Engineer: A phenylalanine on a helix of our target, a TIGR02444 family protein from Pseudomonadota, sits where the starting nanobody's framework, CDR1 and CDR3 meet.

The target is: MKHVLAYIGRHRHSMAMSQDSLPENDTFRQFCLTLYEAEGVEEACLDLQDRFDLDVTLILMCCWVGQHGVRLSPESLAQAEQSIKPWRETAIDPIRALRRRLKEAVGPIDPERAASVRDLIKQAELAAEFVQMDHLLLLLEHLPGRDARMAERAGIVRGNLLRYTAIKGVETDRLPRTALEALVAQTVRPLYQDEEIDDGIDTETIDTGPKDSKS

The starting nanobody is: QVQLVESGGGSAQPGGSLRLSCAVSGSIYFVLGMGWFRQAPGKQRELVARINGLDNEKNYADSVKGRFTISRDNGWNTVYLQSNSLKPEDSAVYYCNVKLISLSNREVYDYWGQGTQVTVSS

Co-folded model of the target and the binder:
């Protein structure tokens, strides 16, 4: 557990209740919820999803690890995308399409009975999304440790997102720059607005944590 | 598959205590809120206590403030309701609820447990 998730969890722990460590997915979960509520982020994620078939969870992972100075290689991003794409296409997308179609009346079928079926379909859709999330988090746990280079966090987040768009085949002249810049800006904004800079990596280049704790 | 299983219900005397637990089976993410509702015979289901997933703020029904305490583990796998100074009017079936969101489709998902009976002698 000396990989990205363990490292990031330790550096965000300082504001948590007095616990030895927080689970990595709880830390990522809170990051995602907080970021998604920020101005422009939901729209950017959905724009990238709908126009270029990027996965919202993988978009948010690019932001999260980049906020902590971690660069994702094209190889790691390609592996993640290749591993989740068949699942998304086989399970998530068809279930979601069915859920959407069941919003409308289906001939003479009793609407209450149809709504009960739709509720089961909604639950299956979410379960399938969680299977994908579990898989992605396991992949991140096994990523190699990164050098703790003191690079600008905005540039690292941007680089991760650009590499993701590249492996998805988004051509340079079609890059959704407004969406990408909204994600970058909102991801790094908390680094400059935290009341206390005691976790060691926010807004500063003083971060020496991961290099000293490598094993 | 998300499933919620309540436990810890039972009988108590007035002034007594019970600790309710709600276990979540399966992985869950992006919790908007998790908590407890109750329903007495002939009454509407009412909120008892809830933890907000965005800011971890706790909310209680006026009727239980100061007597009940809600808590959770770090992963949202279990939520607890410590119910002290129990009164006969606390008798009800207690239901666990979790509200989840999918970030990719904007849908909100409600899950309910089967309920656990709490009975306080009159």
């Amino acid at each position: 557990m000396k990989h990205v998730l363990a490292y990031i969890g330790r550096h965000r722990h300082s504001m948590a209740m007095s616990q030895d460590s927080l689970p990595e997915n709880d830390t990522f979960r809170q990051f995602c919820l907080t970021l998604y509520e920020a101005e422009g982020v939901e729209e950017a994620c959905l724009d990238l999803q709908d126009r270029f078939d990027l996965d919202v969870t993988l978009i948010l992972m690019c932001c999260w690890v980049g906020q902590h100075g971690v660069r994702l290689s094209p190889e790691s991003l390609a592996q993640a995308e290749q591993s989740i794409k068949p699942w998304r296409e086989t399970a998530i997308d068809p279930i979601r399409a069915l859920r959407r179609r069941l919003k409308e009346a289906v001939g003479p079928i009793d609407p209450e009975r149809a709504a009960s079926v739709r509720d089961l379909i909604k639950q299956a859709e979410l379960a399938a999304e969680f299977v994908q999330m579990d898989h992605l988090l396991l992949l991140l746990e096994h990523l190699p440790g990164r050098d703790a280079r003191m690079a600008e966090r905005a540039g690292i987040v941007r680089g991760n997102l650009l590499r993701y768009t590249a492996i998805k085949g988004v051509e340079t002249d079609r890059l959704p720059r407004t969406a990408l810049e909204a994600l970058v800006a909102q991801t790094v904004r908390p680094l400059y607005q935290d009341e206390e800079i005691d976790d060691g990596i926010d807004t500063e280049t003083i971060d020496t944590g991961p290099k000293d704790s490598k094993s | 598959q998300v499933q919620l299983v309540e436990s810890g219900g039972g009988s108590a005397q007035p002034g007594g205590s019970l600790r309710l637990s709600c276990a979540v089976s399966g992985s869950i993410y992006f919790v908007l809120g998790m908590g407890w509702f109750r329903q007495a015979p002939g009454k509407q289901r009412e909120l008892v206590a809830r933890i907000n997933g965005l800011d971890n703020e706790k909310n209680y029904a006026d009727s239980v403030k100061g007597r009940f305490t809600i808590s959770r583990d770090n992963g949202w796998n279990t939520v607890y309701l410590q119910s002290n100074s129990l009164k006969p009017e606390d008798s009800a079936v207690y239901y666990c609820n979790v509200k989840l969101i999918s970030l990719s489709n904007r849908e909100v998902y409600d899950y309910w447990g089967q309920g656990t009976q709490v009975t306080v002698s009159s």

Analyst: That is target Phe130, numbering each chain sequentially rather than by antibody convention. CDR1 covers the largely hydrophobic surface around it, while CDR3 extends toward charged residues. All structures and binding effects here come from computation, not measurement.

Engineer: Call the best design so far the template. What does S102N/S104T/Y109Q do to its CDR3?

Analyst: Predicted affinity falls sharply, with no reliable pose. In the template, Ser102 and Ser104 hydrogen-bond to target Glu129, and Tyr109 lies against target Lys122 and Leu126. Larger residues may crowd the serine sites, while glutamine gives up the aromatic surface.

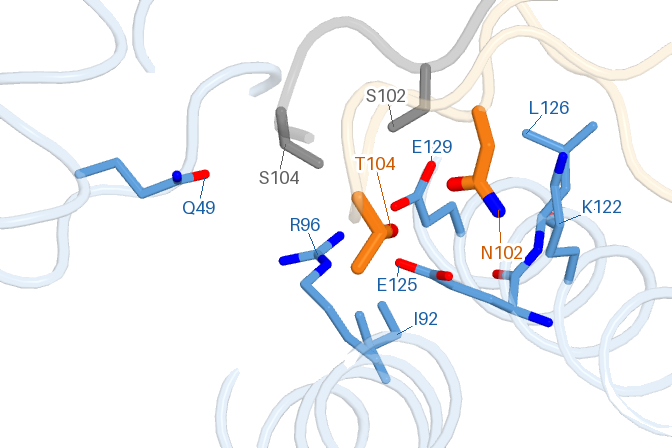
S104T and S102N are overlaid on the template pose near target Arg96 and Glu129, with old side chains gray, new ones orange and target residues blue. The close-ups each come from a single predicted structure, whose polar contacts are dashed; a bond that most other predictions lack is treated as absent in the text.

Engineer: And S27Y/L100Q/Y111L?

Analyst: The predicted effect is strongly negative, and the nanobody's placement becomes uncertain. CDR1's Ser27 normally hydrogen-bonds to target Asp134, while CDR3's Leu100 and Tyr111 both meet target Leu126. A polar glutamine may suit that hydrophobic patch poorly, though no substitution is isolated.

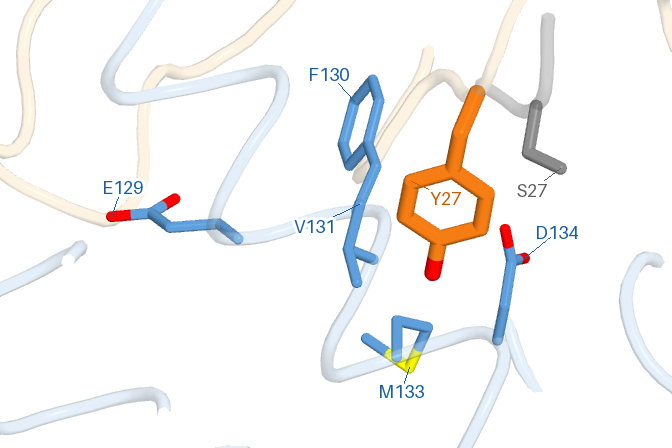
S27Y is overlaid on the template pose near target Phe130 and Asp134.

Engineer: How does V31Q/N105R fare?

Analyst: It is predicted to be highly deleterious, leaving no dependable pose. CDR1's Val31 only grazes the target, but CDR3's Asn105 hydrogen-bonds to target Glu125 beside Arg96 and Arg99. Another arginine there could be repelled.

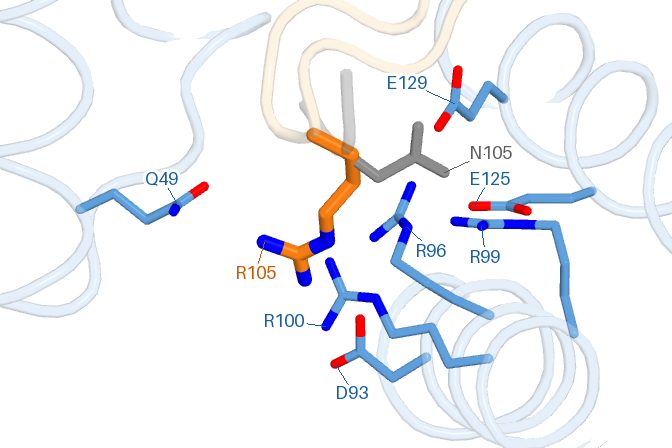
N105R is shown with target Arg96, Arg99 and Glu125.

Engineer: What about G53Y/V108Y, in CDR2 and CDR3?

Analyst: That is predicted to be neutral, so the template stays. Binder Tyr53, like the glycine, only brushes target Gln30 and Leu33. Binder Tyr108 gains a backbone hydrogen bond to target Lys122, while Ser104 loses its packing against target Val56. The rings appear to add little useful surface.

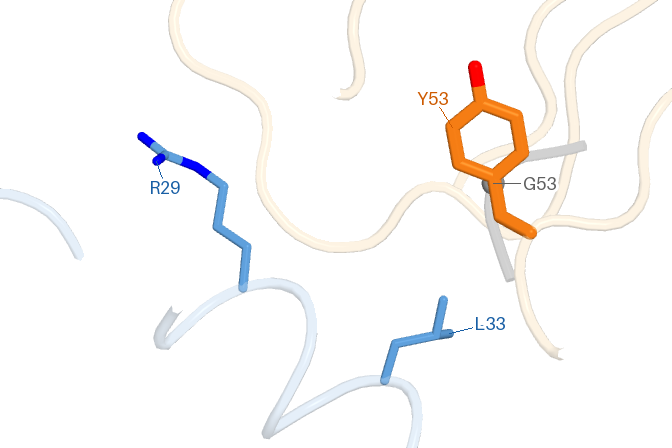
G53Y is shown with target Arg29 and Leu33.

Engineer: And L100P/R106S/Y109W in CDR3?

Analyst: The modelled interaction gets much weaker. Binder Pro100 keeps target Leu126 but loses Phe130, and Ser106 gives up the salt bridge to target Glu42. Although Trp109 reaches target Arg99, the pose shifts and hydrogen bonds to target Asp134 and Gln49 disappear. Proline's constrained backbone may distort the loop.

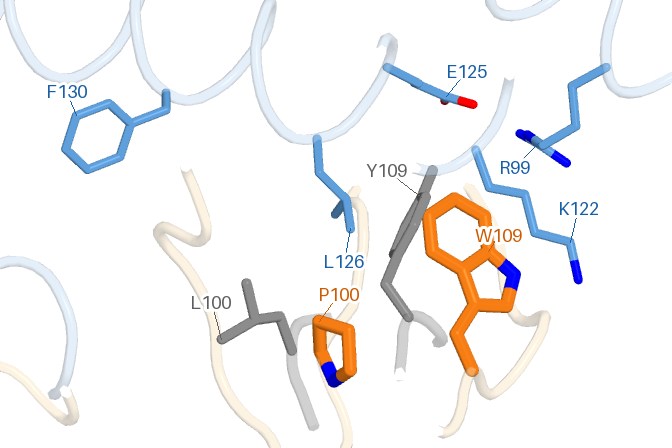
Y109W and L100P are shown with target Arg99, Leu126 and Phe130.

Engineer: What happens with L100V/S102K?

Analyst: Predicted affinity falls steeply, and no clear binding mode emerges. Valine may be too short to span target Leu126 and Phe130 as leucine does. Lysine complements target Glu129 in charge, but may not fit where serine hydrogen-bonds to it.

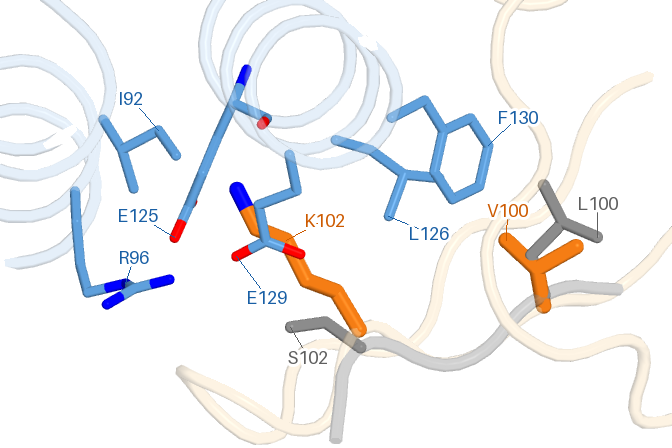
L100V and S102K are overlaid on the template pose near target Leu126, Glu129 and Phe130.

Engineer: And L103S/S104A?

Analyst: This has a large negative predicted effect, with no trustworthy pose. The template's Leu103 rests against target Cys32 and Tyr36, and its Ser104 hydrogen-bonds to target Arg96 and Glu129. The substitutions remove hydrophobic bulk from one site and a hydroxyl from the other, and either could matter.

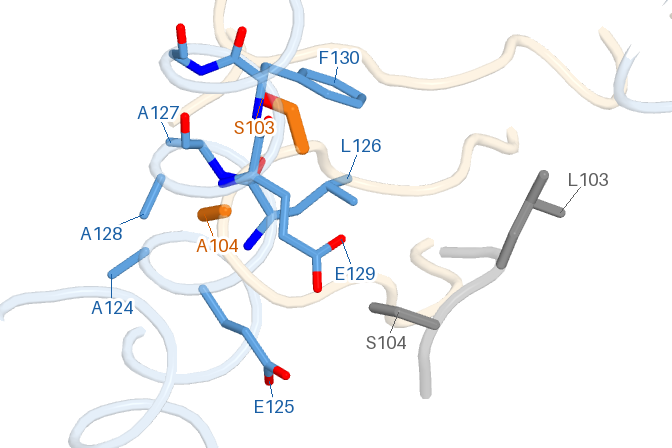
S104A and L103S are overlaid on the template pose near target Glu125, Glu129 and Phe130.

Engineer: How about L32K/V108T?

Analyst: Predicted affinity rises, and both substitutions enter the template. CDR1's Leu32 has no consistent contact, whereas Lys32 forms a salt bridge with target Glu37. Binder Thr108 gains a backbone hydrogen bond to target Lys122. The pose shifts, bringing binder Ile101 onto target Leu33 and Leu103 onto target Leu60. Since Tyr108 makes that backbone bond in a neutral trial, the salt bridge is the likelier cause, though it is not isolated.

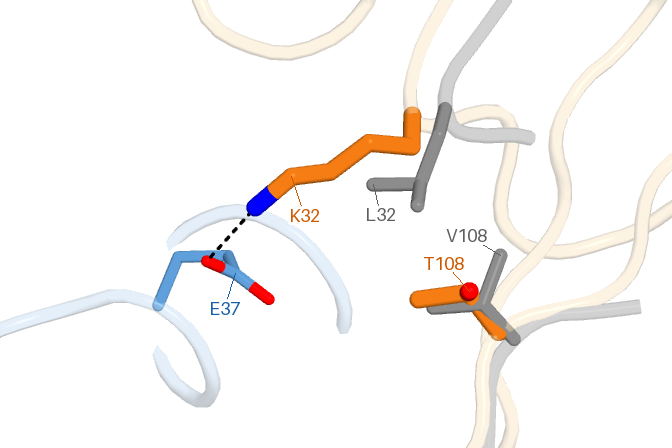
The L32K/V108T variant is shown with target Glu37.

Engineer: On that template, what does I101L/L103I do?

Analyst: It is predicted to be deleterious, so neither is kept. Binder residue 101 moves from target Leu33 to Tyr36, and residue 103 trades target Cys32 and Leu60 for Val56. CDR1 gains some contacts in the shifted pose, but binder Ser104 loses its backbone bond to target Gln49. These side chains are isomers, so shape presumably matters.

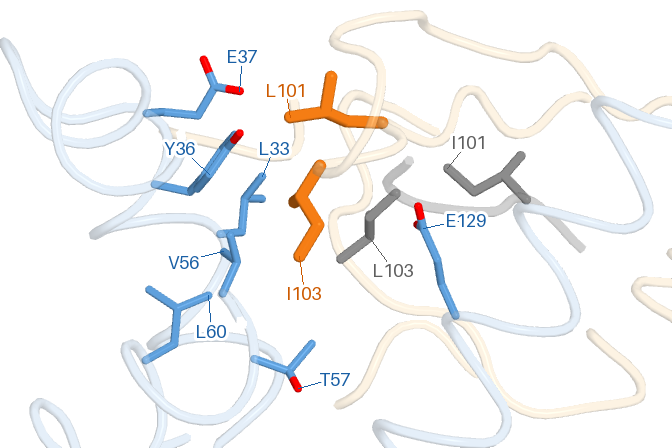
L103I and I101L are shown with target Leu33, Tyr36, Val56 and Leu60.

Engineer: And I101E/S102T?

Analyst: The modelled interaction gets far weaker, and the pose is unresolved. Glutamate puts a charge where isoleucine meets target Leu33, and threonine adds a methyl beside the hydroxyl that bonds to target Glu129. Either might unsettle CDR3.

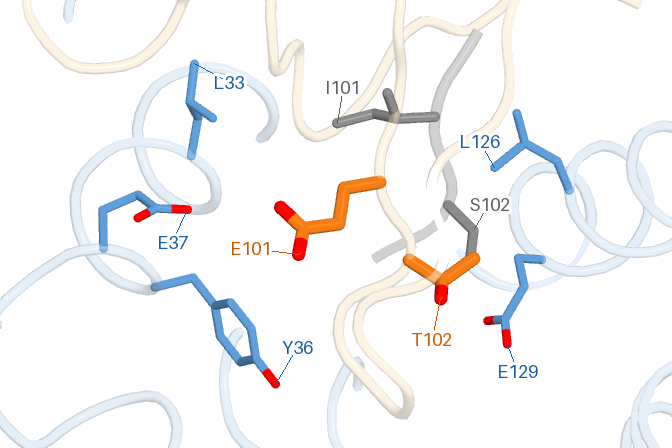
I101E and S102T are shown with target Leu33, Glu37 and Glu129.

Engineer: What about N52S/L103I?

Analyst: Predicted affinity falls a long way. CDR2's residue 52 has no stable target contact before or after. Binder Ile103 keeps target Tyr36 but exchanges Cys32 and Leu60 for Val56 and Thr57, while binder Phe30 leaves target Arg29 and Met133 for Leu60. These exchanges don't clearly explain so large a drop.

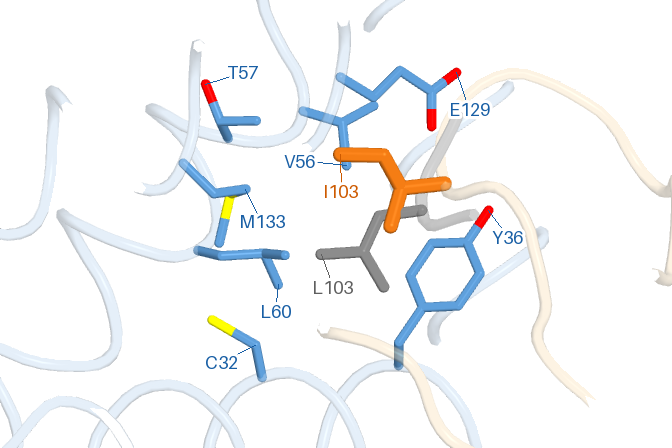
L103I is shown with target Cys32, Tyr36, Val56 and Thr57.

Engineer: And Y29G/I101L/L103I?

Analyst: The predicted effect is strongly positive, and all three join the template. CDR1's Tyr29 has extensive contacts, including target Phe130, Met133 and Asp134, whereas Gly29 only skims Phe130. The nanobody shifts: Leu101 now covers target Cys32, Leu33 and Tyr36, Ile103 meets target Tyr36, Glu129 and Phe130, and the N-terminus reaches target Leu120 and Gln123.

Only Y29G separates this from the unfavorable I101L/L103I trial, so it makes the difference in this background. Removing the ring may let both loops settle differently. Its effect alone is unknown.

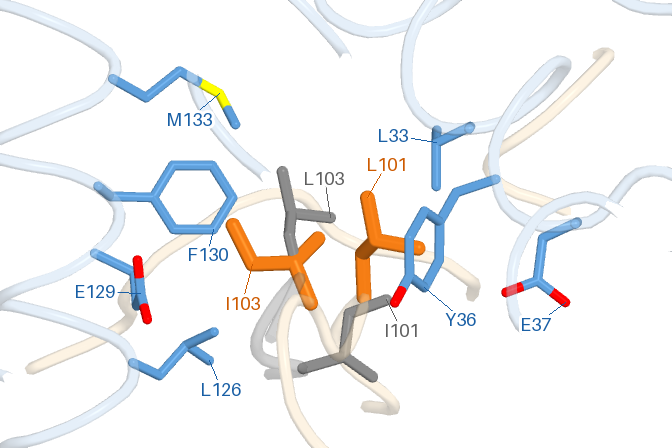
L103I and I101L are shown with target Leu33, Tyr36, Glu129 and Phe130.

Engineer: How does L101Y/S104R/E107Y compare with that?

Analyst: It is predicted to be severely deleterious, with no credible pose. The template's Glu107 forms salt bridges with target Arg99, Arg118 and Lys122, which tyrosine cannot replace. The bulkier residues at binder positions 101 and 104 may also crowd target Tyr36.

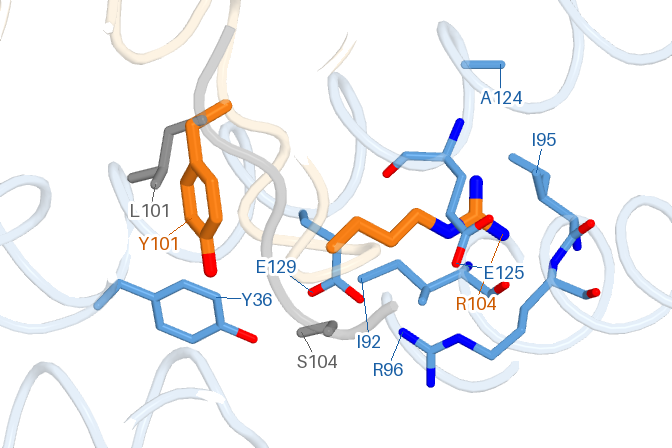
S104R and L101Y are overlaid on the template pose near target Tyr36, Arg96 and Glu129.

Engineer: And G29V/L101I?

Analyst: Predicted affinity falls heavily, and the nanobody cannot be placed reliably. Valine restores bulk near target Phe130 and restricts the backbone, while isoleucine branches differently against target Leu33 and Tyr36. Either may conflict with the shifted pose.

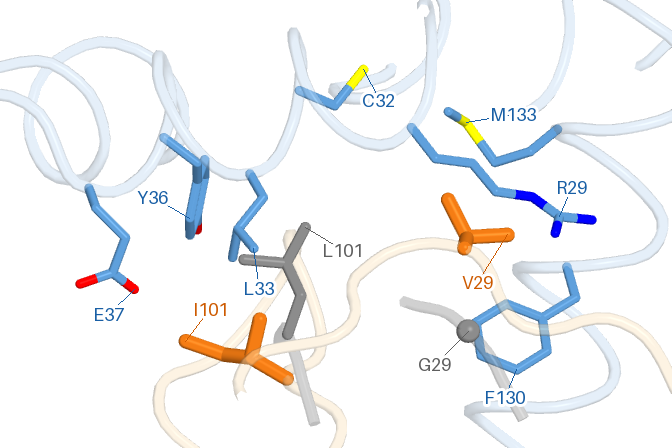
L101I and G29V are shown with target Leu33, Tyr36 and Phe130.

Engineer: What does E57D/S102I/R106K do?

Analyst: The modelled interaction gets much weaker, with no settled pose. In the template, CDR2's Glu57 has no lasting contact, Ser102 lightly touches target Tyr36 and Leu126, and Arg106 leans on target Leu46. Isoleucine may crowd the loop, but these contacts don't identify the cause.

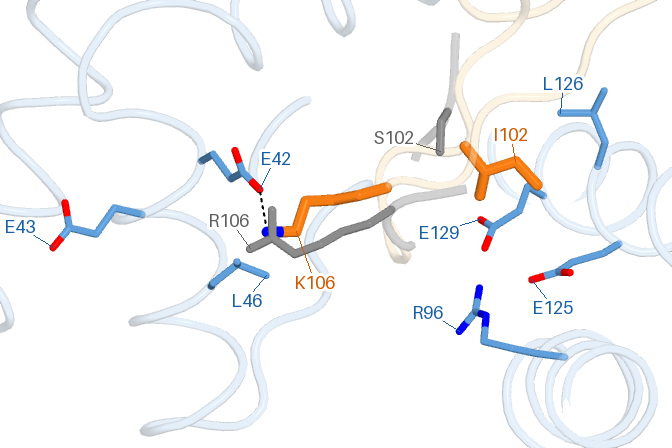
R106K and S102I are shown with target Glu42, Leu46 and Leu126.

Engineer: Which design is best overall?

Analyst: The one carrying Y29G/L32K/I101L/L103I/V108T, with a confidently modelled interface and predicted binding far stronger than at the start: QVQLVESGGGSAQPGGSLRLSCAVSGSIGFVKGMGWFRQAPGKQRELVARINGLDNEKNYADSVKGRFTISRDNGWNTVYLQSNSLKPEDSAVYYCNVKLLSISNRETYDYWGQGTQVTVSS

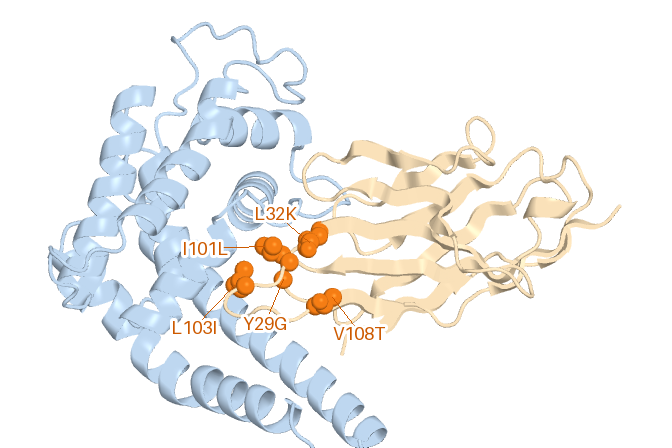
The final complex has the target pale blue and the binder pale orange, with side chains that differ from the start as orange spheres.

Engineer: So what does this target want from a binder?

Analyst: The predictions favor a hydrophobic center: binder Phe30, Leu101 and Ile103 over target Cys32, Leu33, Tyr36 and Phe130, with binder Ile28, Leu100 and Tyr109 against target Leu126. That arrangement at 101 and 103 is favored only alongside Gly29, so even a large, well-connected side chain can be worth removing.

Around the center, they favor complementary polar groups: binder Lys32 for target Glu37, Glu107 for target Arg99, Arg118 and Lys122, and compact hydrogen-bonding Ser104 and Asn105 for target Glu129 and Glu125. Binder position 108 bonds through its backbone.

They argue against enlarging the binder's Ser102 or Ser104, putting polar residues or proline in its hydrophobic center, and placing arginine beside the target's arginines. Those warnings are inferences, because every trial combines substitutions.